# Designing a minibinder against a PilZ domain-containing protein

The target was a PilZ domain-containing protein from Planctomycetota, possibly a single domain of it: MEHQSREQQAQQALHEHCRAKASDARLRHGMLIDYPAMLKILDDRTIVRYPCGLRFDATPLRKGEFACLEPLGEHPGTGFCLFVHPHFQDQPDLLPLLIAYYIPSINYGDVAGHIEAEIFGSTLLGLEREHYYETLCAAADSLPG

The starting design was a 63-residue minibinder: QEALYTNERPFPAATILASLDDSDGELRAILRALVEIRQEKGPPLQPNPVTREGLREIARRRQ

Predicted starting complex, target first:
Amino acid sequence: MEHQSREQQAQQALHEHCRAKASDARLRHGMLIDYPAMLKILDDRTIVRYPCGLRFDATPLRKGEFACLEPLGEHPGTGFCLFVHPHFQDQPDLLPLLIAYYIPSINYGDVAGHIEAEIFGSTLLGLEREHYYETLCAAADSLPG
Amino acid sequence: QEALYTNERPFPAATILASLDDSDGELRAILRALVEIRQEKGPPLQPNPVTREGLREIARRRQ
């Protein structure tokens, strides 16, 4: 083991941190994370390190985006707003999947990419990672235009 | 409520690292290591994961 590279070790530790946070959220907020539970998770600073509000508004979104995460200031402590496409406002079964995808970006910044998002979201929601990913793809494909 | 425009979204991990205190020792160690790696190798190109195009790019990388 001289061993795994330093990069592989750090990435594995990040992935373990993502899994631990998702598992903690399930212990605190229940095994079934519905939309109301997801809103409580967003307010739980032990899971989501910085404040994050939620709005249904397509104006900040680029074409084809189902959501986007915007900082409210120049420091993460000023918080974030997650803008979700209004197409999903009447589909609360999807909202936890869409919202969970952005939590690693809040917690870890630009070292969190799609892998970390998928690990956190699939662990939180008790889904196979591939199924979580495929459901996100289907959500994106459902957007008009 | 209006979003602030920044060119940095999400925050650089170094900014997160600077905001952590001693109670976050594990996370500090993880982020410090990843920030150092990026300084040595440069940031990887990341597709926009929230668009159809970004998700398709992620799918291509899985092959």
């Amino acid at each position: 083991m001289e061993h795994q590279s330093r990069e592989q070790q750090a990435q594995q530790a990040l992935h373990e941190h993502c899994r631990a946070k998702a598992s903690d959220a399930r212990l605190r907020h229940g095994m079934l994370i519905d939309y109301p539970a997801m809103l409580k998770i967003l307010d739980d600073r032990t899971i989501v390190r910085y404040p994050c509000g939620l709005r249904f508004d397509a104006t900040p979104l680029r074409k084809g985006e189902f959501a986007c995460l915007e900082p409210l200031g120049e420091h993460p402590g000023t918080g974030f707003c997650l803008f979700v496409h209004p197409h999903f406002q009447d589909q609360p079964d999807l909202l936890p999947l869409l919202i969970a995808y952005y939590i690693p970006s809040i917690n870890y910044g630009d070292v969190a990419g799609h892998i970390e998002a998928e690990i956190f979201g699939s662990t939180l929601l008790g889904l196979e990672r591939e199924h979580y990913y495929e459901t996100l793809c289907a959500a994106a494909d459902s957007l008009p235009g | 409520q209006e979003a602030l425009y920044t060119n940095e979204r999400p925050f650089p991990a170094a900014t997160i690292l600077a905001s952590l205190d001693d109670s976050d020792g594990e996370l500090r160690a993880i982020l410090r290591a990843l920030v150092e790696i990026r300084q040595e190798k440069g940031p990887p190109l990341q597709p926009n994961p929230v668009t159809r195009e970004g998700l398709r790019e992620i799918a291509r990388r899985r092959q």

The site spanned several target helices and the loops and strands beside them. The binder's opening loop and helix 1 lay against target Pro71, Phe80, Tyr50 and the Tyr108–Val111 loop, while helix 2 followed target Glu7 to His17. A connecting loop passed target Glu65, Phe66, Tyr101 and Tyr102, and helix 3 reached target Tyr133 to Asp141.

Every structure and every gain, loss or tie described here was computed, not measured. Each round mutated the binder, starting from the best design so far, and was judged against that design.

## Round 1

The pair p.Ile37Trp, in helix 2, and p.Val50Ile, in the connecting loop, gave a poorer predicted binder. Trp37 added a hydrogen bond to target Glu7, but binder Lys41 lost its salt bridge to that residue. Ile50 still touched target Glu65, yet lacked valine's contact with Tyr102 and its backbone hydrogen bond to Phe66. The extra bulk may have unseated the loop, though either mutation could have been responsible.

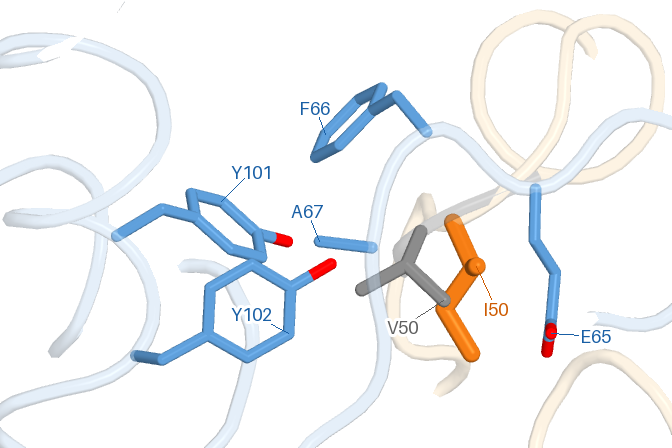
The p.Val50Ile mutation, old side chain in gray and new in orange, with target Glu65, Phe66, Tyr101 and Tyr102 in blue. In every panel, a dashed line is a polar contact in that particular model; some don't hold up in repeat predictions, and the text doesn't count them.

## Round 2

Just after helix 1, p.Leu20Lys was predicted to diminish binding. Leucine had rested against target Arg49, whereas lysine found no lasting partner, and binder Ile16 and Ser19 both let go of target Tyr50. A positive charge beside an arginine plausibly loosened this edge.

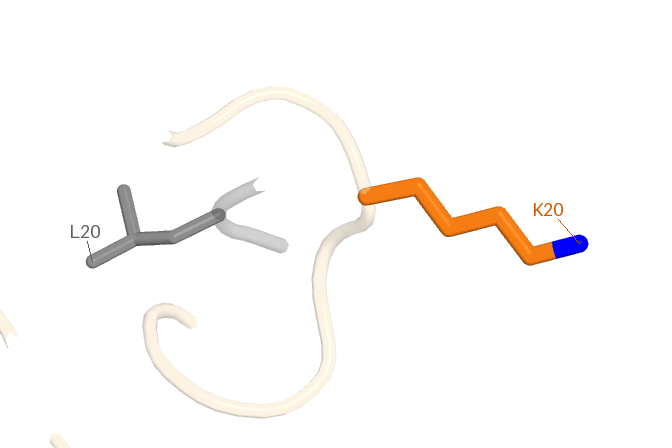
The p.Leu20Lys mutation, with the old binder overlaid on the new pose and no target residue near enough to draw.

## Round 3

The calculation disfavored p.Glu40Asp, in helix 2, combined with p.Arg52Asp, in helix 3. Asp40 gained a salt bridge to target Arg6. However, Arg52 had held target Asp141 through both a salt bridge and a backbone hydrogen bond, and Asp52 kept neither as the binder moved on the target. Reversing the charge beside an acidic residue was the likelier cause.

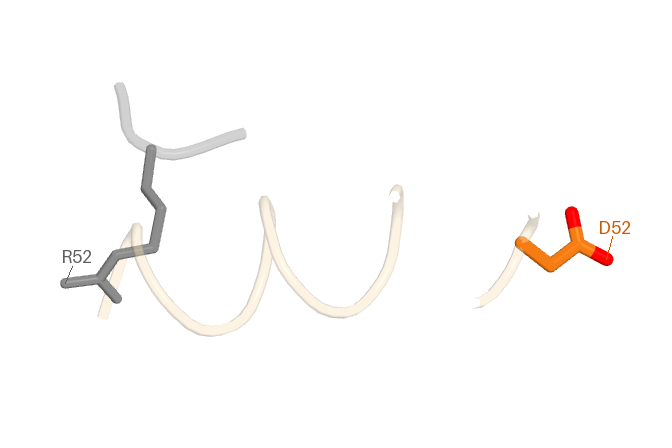
The p.Arg52Asp mutation, with the old binder overlaid on the new pose and no target residue within drawing range.

## Round 4

Together, p.Leu20Tyr after helix 1 and p.Glu40Phe in helix 2 made a much poorer predicted binder. Leu20 had touched target Arg49, while Glu40 had no regular partner. With both aromatic rings present, the binder could not be placed reliably, so no contacts were available to explain the loss.

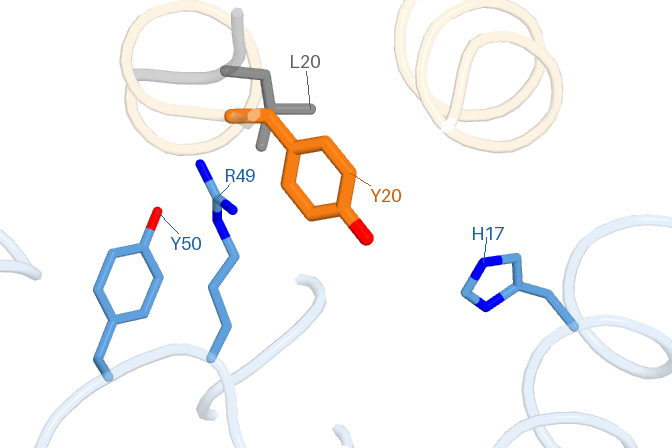
The p.Leu20Tyr mutation with target His17, Arg49 and Tyr50.

## Round 5

A design with p.Ile30Lys in helix 2 and p.Ala59Val in helix 3 was expected to be a far weaker binder. Ile30 had nestled against target Ala13, Leu14 and His17, and the backbone of Ala59 had hydrogen-bonded to target Tyr133. No trustworthy arrangement emerged for the mutant. Burying lysine in a largely nonpolar patch would be costly, but valine, a poorer helix former than alanine, may also have contributed.

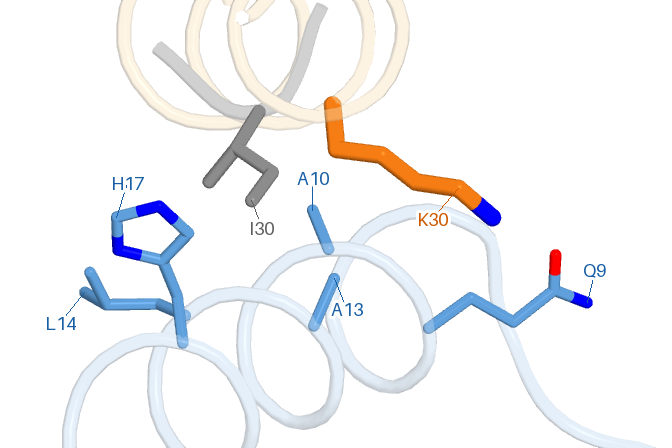
The p.Ile30Lys mutation with target Ala10, Ala13, Leu14 and His17.

## Round 6

Combining p.Arg38Leu in helix 2 with p.Pro49Val in the connecting loop was predicted to diminish binding. Leu38 stayed against target Asp110 and Val111 but could not reproduce arginine's salt bridge or hydrogen bond to Asp110. Val49 gave up proline's contact with target Tyr101 and only grazed Glu65. Lost charge pairing and a less rigid loop were both plausible causes.

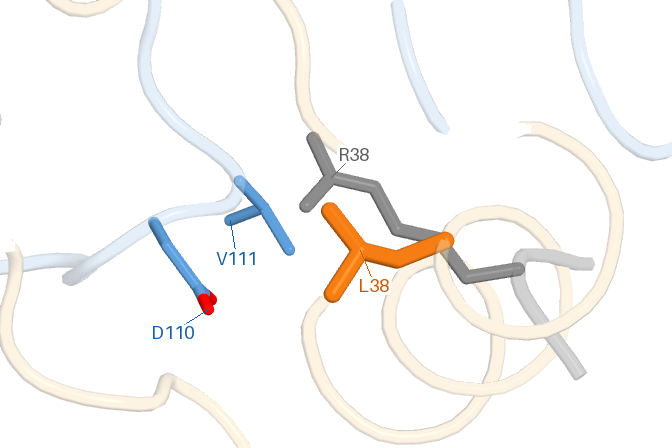
The p.Arg38Leu mutation with target Asp110 and Val111.

## Round 7

In helix 1, p.Ile16Arg yielded a poorer predicted binder. Isoleucine had sat against target Tyr50 and Tyr108. Arginine kept those partners, reached Pro76 and Phe80, and hydrogen-bonded to the backbone of Ser105 and Ile106. Meanwhile, binder Pro10 and Leu20 lost their contacts. The added interactions may not have repaid the cost of burying a charge among aromatic rings.

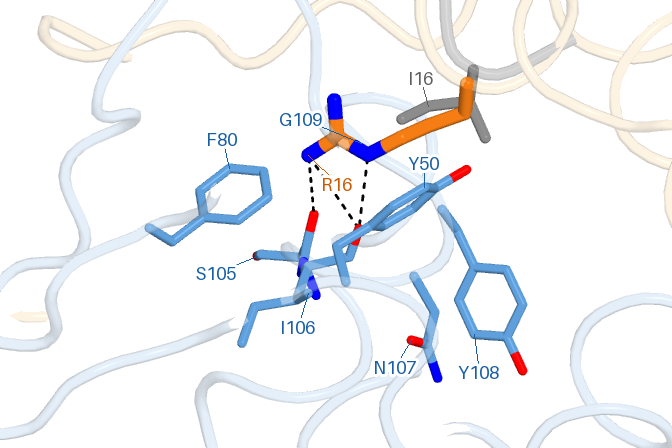
The p.Ile16Arg mutation with target Tyr50, Phe80 and Ser105 through Gly109.

## Round 8

Predicted binding was essentially unchanged by p.Ile58Val in helix 3. Isoleucine had touched target His114, and the shorter valine touched Tyr133 instead. The position seemed to tolerate either branched nonpolar residue, and the mutation was not kept.

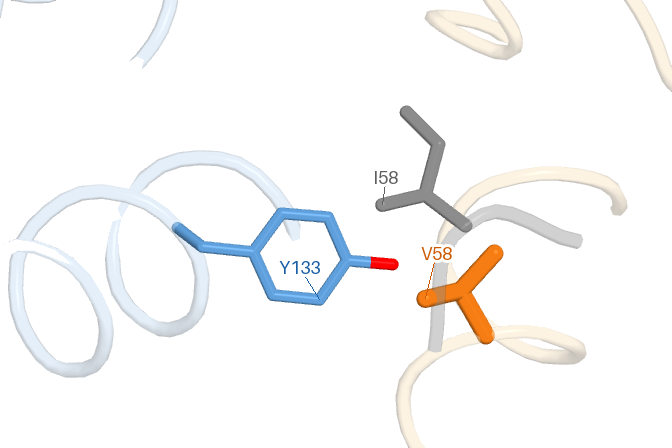
The p.Ile58Val mutation with target Tyr133, the old binder overlaid on the new pose.

## Round 9

The calculation was indifferent to p.Leu4Ala in the opening loop paired with p.Val50Ser in the connecting loop. Neither residue at position 4 engaged the target consistently. Ser50 lost valine's contact with target Tyr102 but preserved the backbone bond to Phe66 and added a hydrogen bond to the backbone of Ala67, perhaps an even trade. The starting design remained the best design so far.

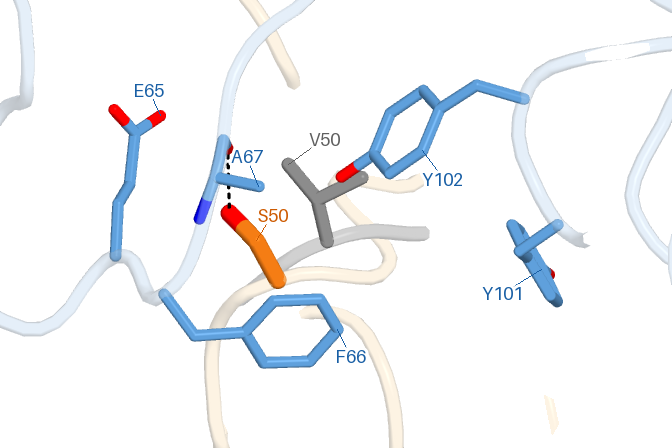
The p.Val50Ser mutation with target Glu65, Phe66, Ala67 and Tyr102.

## Round 10

In helix 2, p.Glu40Gln left predicted binding about level and was set aside. Glutamate had lacked a persistent partner, and glutamine merely brushed target Arg6, suggesting that this charge mattered little in the starting design.

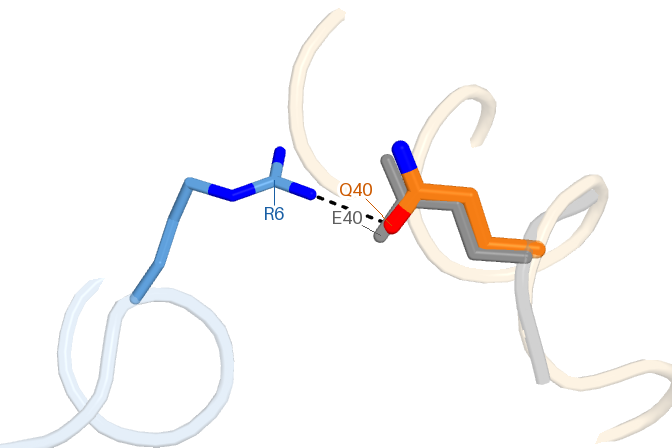
The p.Glu40Gln mutation with target Arg6.

## Round 11

In the connecting loop, p.Asn48Met was predicted to boost binding. Asparagine had hydrogen-bonded to target Glu65, whereas methionine settled among Tyr101, Tyr102, Gly113 and Ala117. On either side, binder Pro47 and Pro49 gained hydrogen bonds from their backbones to target His114 and Tyr101, respectively. The flexible nonpolar side chain apparently filled a pocket and anchored the loop, outweighing hydrogen bonds lost at binder Arg38 and Arg52. This became the best design so far.

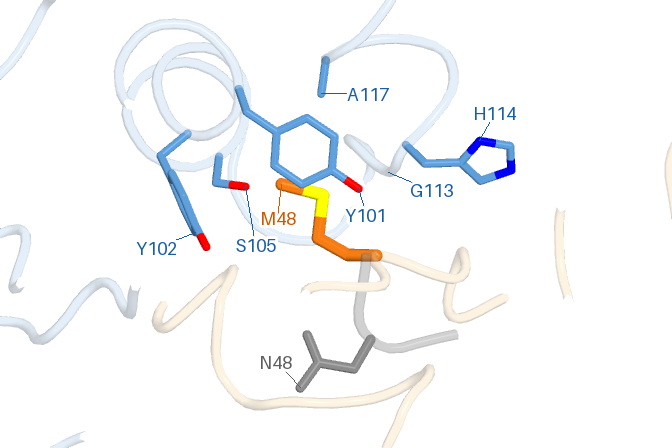
The p.Asn48Met mutation with target Tyr101, Tyr102, Gly113 and Ala117, the old binder overlaid on the new pose.

## Round 12

Added to the Met48 design, p.Val50Phe in the same loop was disfavored by the calculation. Phenylalanine lay against target Phe66 and Tyr101 but lost the backbone bond to Phe66, as isoleucine had. Binder Pro47 also lost its bond to target His114, and Met48 left target Ala117. The ring probably pushed the loop out of position.

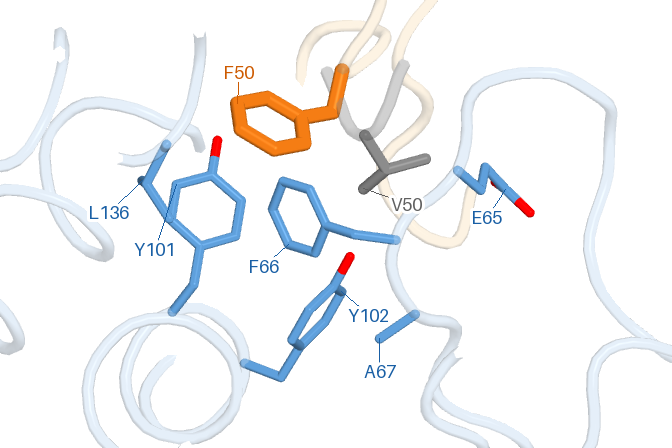
The p.Val50Phe mutation with target Glu65, Phe66, Tyr101 and Tyr102.

## Round 13

With p.Glu2Leu near the N-terminus and p.Leu55Tyr in helix 3, the design was expected to be a weaker binder. Leu2 dropped glutamate's faint contact with target Arg62. Tyr55 retained leucine's partners, target Tyr133 and Cys137, and added Phe66 and Leu136, but binder Pro49 lost its bond to target Tyr101. Crowding of the neighboring loop was possible, although the mutations were not separated.

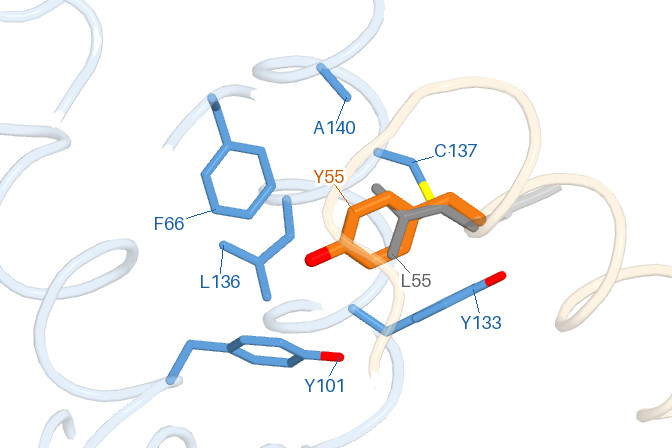
The p.Leu55Tyr mutation with target Phe66, Tyr133, Leu136 and Cys137.

## Round 14

The pair p.Phe11Ile, in the opening loop, and p.Val50Thr, in the connecting loop, gave a better predicted binder. Ile11 released target Glu74 and His75 but kept Pro71, Pro76, Phe80 and the backbone bond to Asp110. Thr50 preserved valine's contacts, including the backbone bond to target Phe66, and added hydrogen bonds to target Arg62 and Glu65. Threonine offers a hydroxyl on a valine-sized frame, which may suit this partly polar spot, but neither mutation could be credited alone. Both joined Met48 in the best design so far.

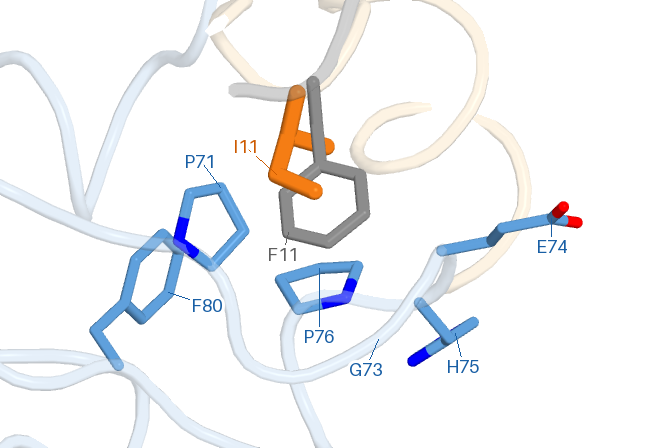
The p.Phe11Ile mutation with target Pro71, Glu74, His75, Pro76 and Phe80.

## Round 15

In helix 3, p.Ala59Ser made no appreciable difference to predicted binding and was not retained. Alanine had only skimmed target Tyr133, and serine similarly skimmed Tyr133 and Cys137. Either small residue appeared to fit this marginal position.

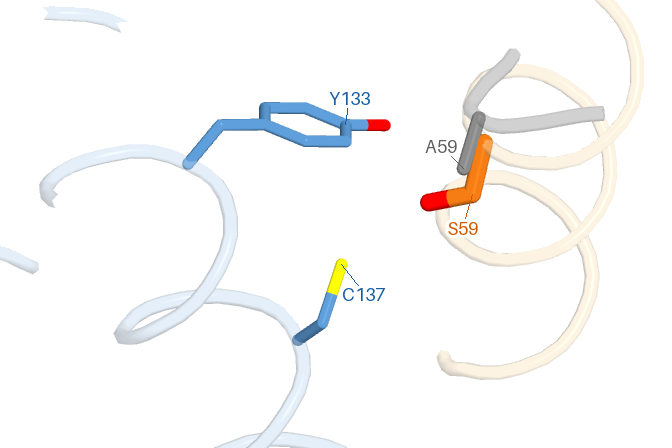
The p.Ala59Ser mutation with target Tyr133 and Cys137.

## Round 16

The connecting-loop mutation p.Gln46Asn was neutral in the calculation and was left behind. Glutamine had leaned on target Val111 and Ala112, while asparagine hydrogen-bonded to Glu116 and the backbone of His114 and Ile115. Binder Glu2 and Asn7 lost contact with target Arg62, which may have offset the new bonds.

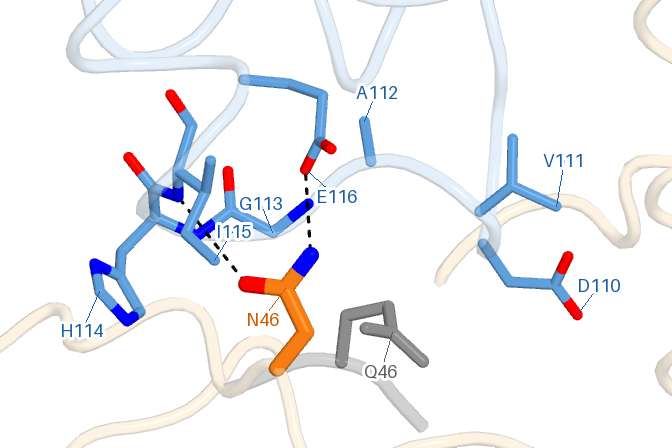
The p.Gln46Asn mutation with target Asp110 through Glu116.

## Round 17

Introducing p.Glu8Ile in the opening loop and p.Leu55Ser in helix 3 was predicted to diminish binding sharply. Ile8 exchanged glutamate's contact with target Glu70 for Leu69, Tyr102 and Ser105. Ser55 lost leucine's hold on target Phe66, Tyr133 and Cys137, and the binder repositioned. Emptying that nonpolar patch was a likely cause, though Ile8 could also have drawn the binder out of place.

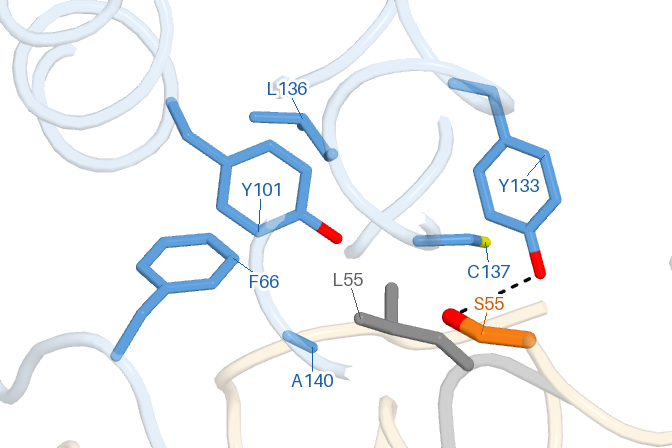
The p.Leu55Ser mutation with target Phe66, Tyr133, Leu136 and Cys137.

## Round 18

The calculation disfavored p.Leu34Pro in helix 2 together with p.Arg52Lys in helix 3. Pro34 still touched target Ala10 and Val111 but lost Leu14, and proline tends to distort helices. Lys52 stayed beside target Asp141 without arginine's salt bridge or its hydrogen bond to the backbone of Leu143. Either change could have accounted for the decline.

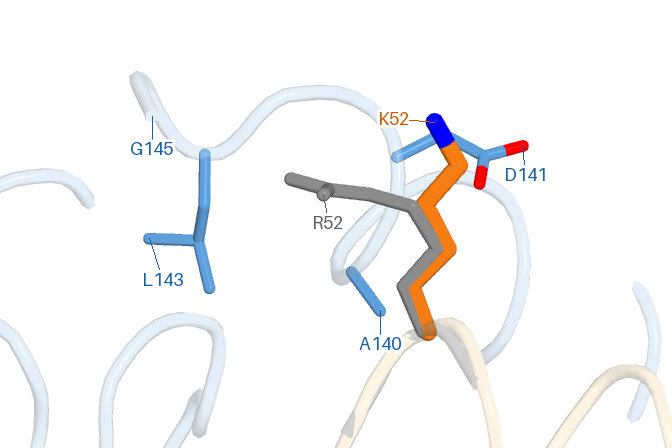
The p.Arg52Lys mutation with target Ala140, Asp141, Leu143 and Gly145.

## The final design and what the target favors

The best design overall came from round 14 and carried p.Phe11Ile, p.Asn48Met and p.Val50Thr: QEALYTNERPIPAATILASLDDSDGELRAILRALVEIRQEKGPPLQPMPTTREGLREIARRRQ

It was a much better predicted binder than the starting design, and its interface was modelled with confidence.

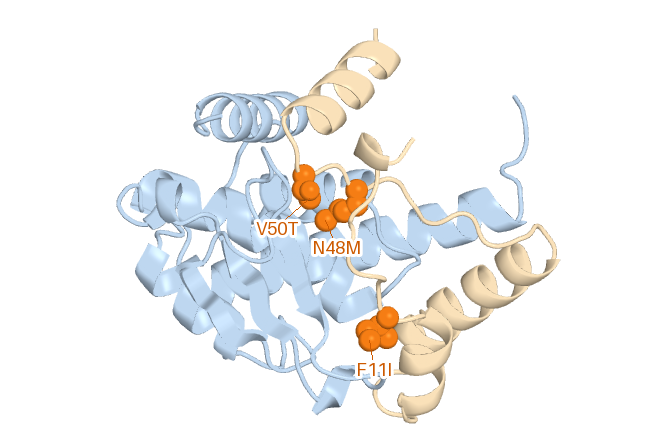
The final complex, with the target in pale blue, the binder in pale orange and side chains that differ from the start as orange spheres.

The predictions favored a well-seated connecting loop. The clearest evidence was for methionine at binder position 48, in the nonpolar pocket by target Tyr101, Tyr102 and Ala117. Position 50 appeared to suit a small residue that preserved the backbone bond to target Phe66. Threonine featured in the best design, valine and serine were tolerated, and designs with isoleucine or phenylalanine fared worse.

Elsewhere, the favored designs kept medium-sized nonpolar side chains: binder Ile11 against target Pro71 and Phe80, Ile16 against Tyr50 and Tyr108, Ile30 and Leu34 along the helix bearing Leu14, and Leu55 against Tyr133 and Cys137. They also kept binder Arg38 beside target Asp110 and Val111, and binder Arg52 paired with target Asp141. Apart from position 16, that evidence came from paired mutations and was less certain. Binder positions 40, 46, 58 and 59 accepted conservative changes without predicted benefit.

The predictions argued against positive charge at binder positions 16 and 20 and, more tentatively, against lysine at 30, proline at 34, replacing either of those arginines, or making position 55 much larger or smaller. Extra contacts often brought no predicted gain when neighboring residues lost their own.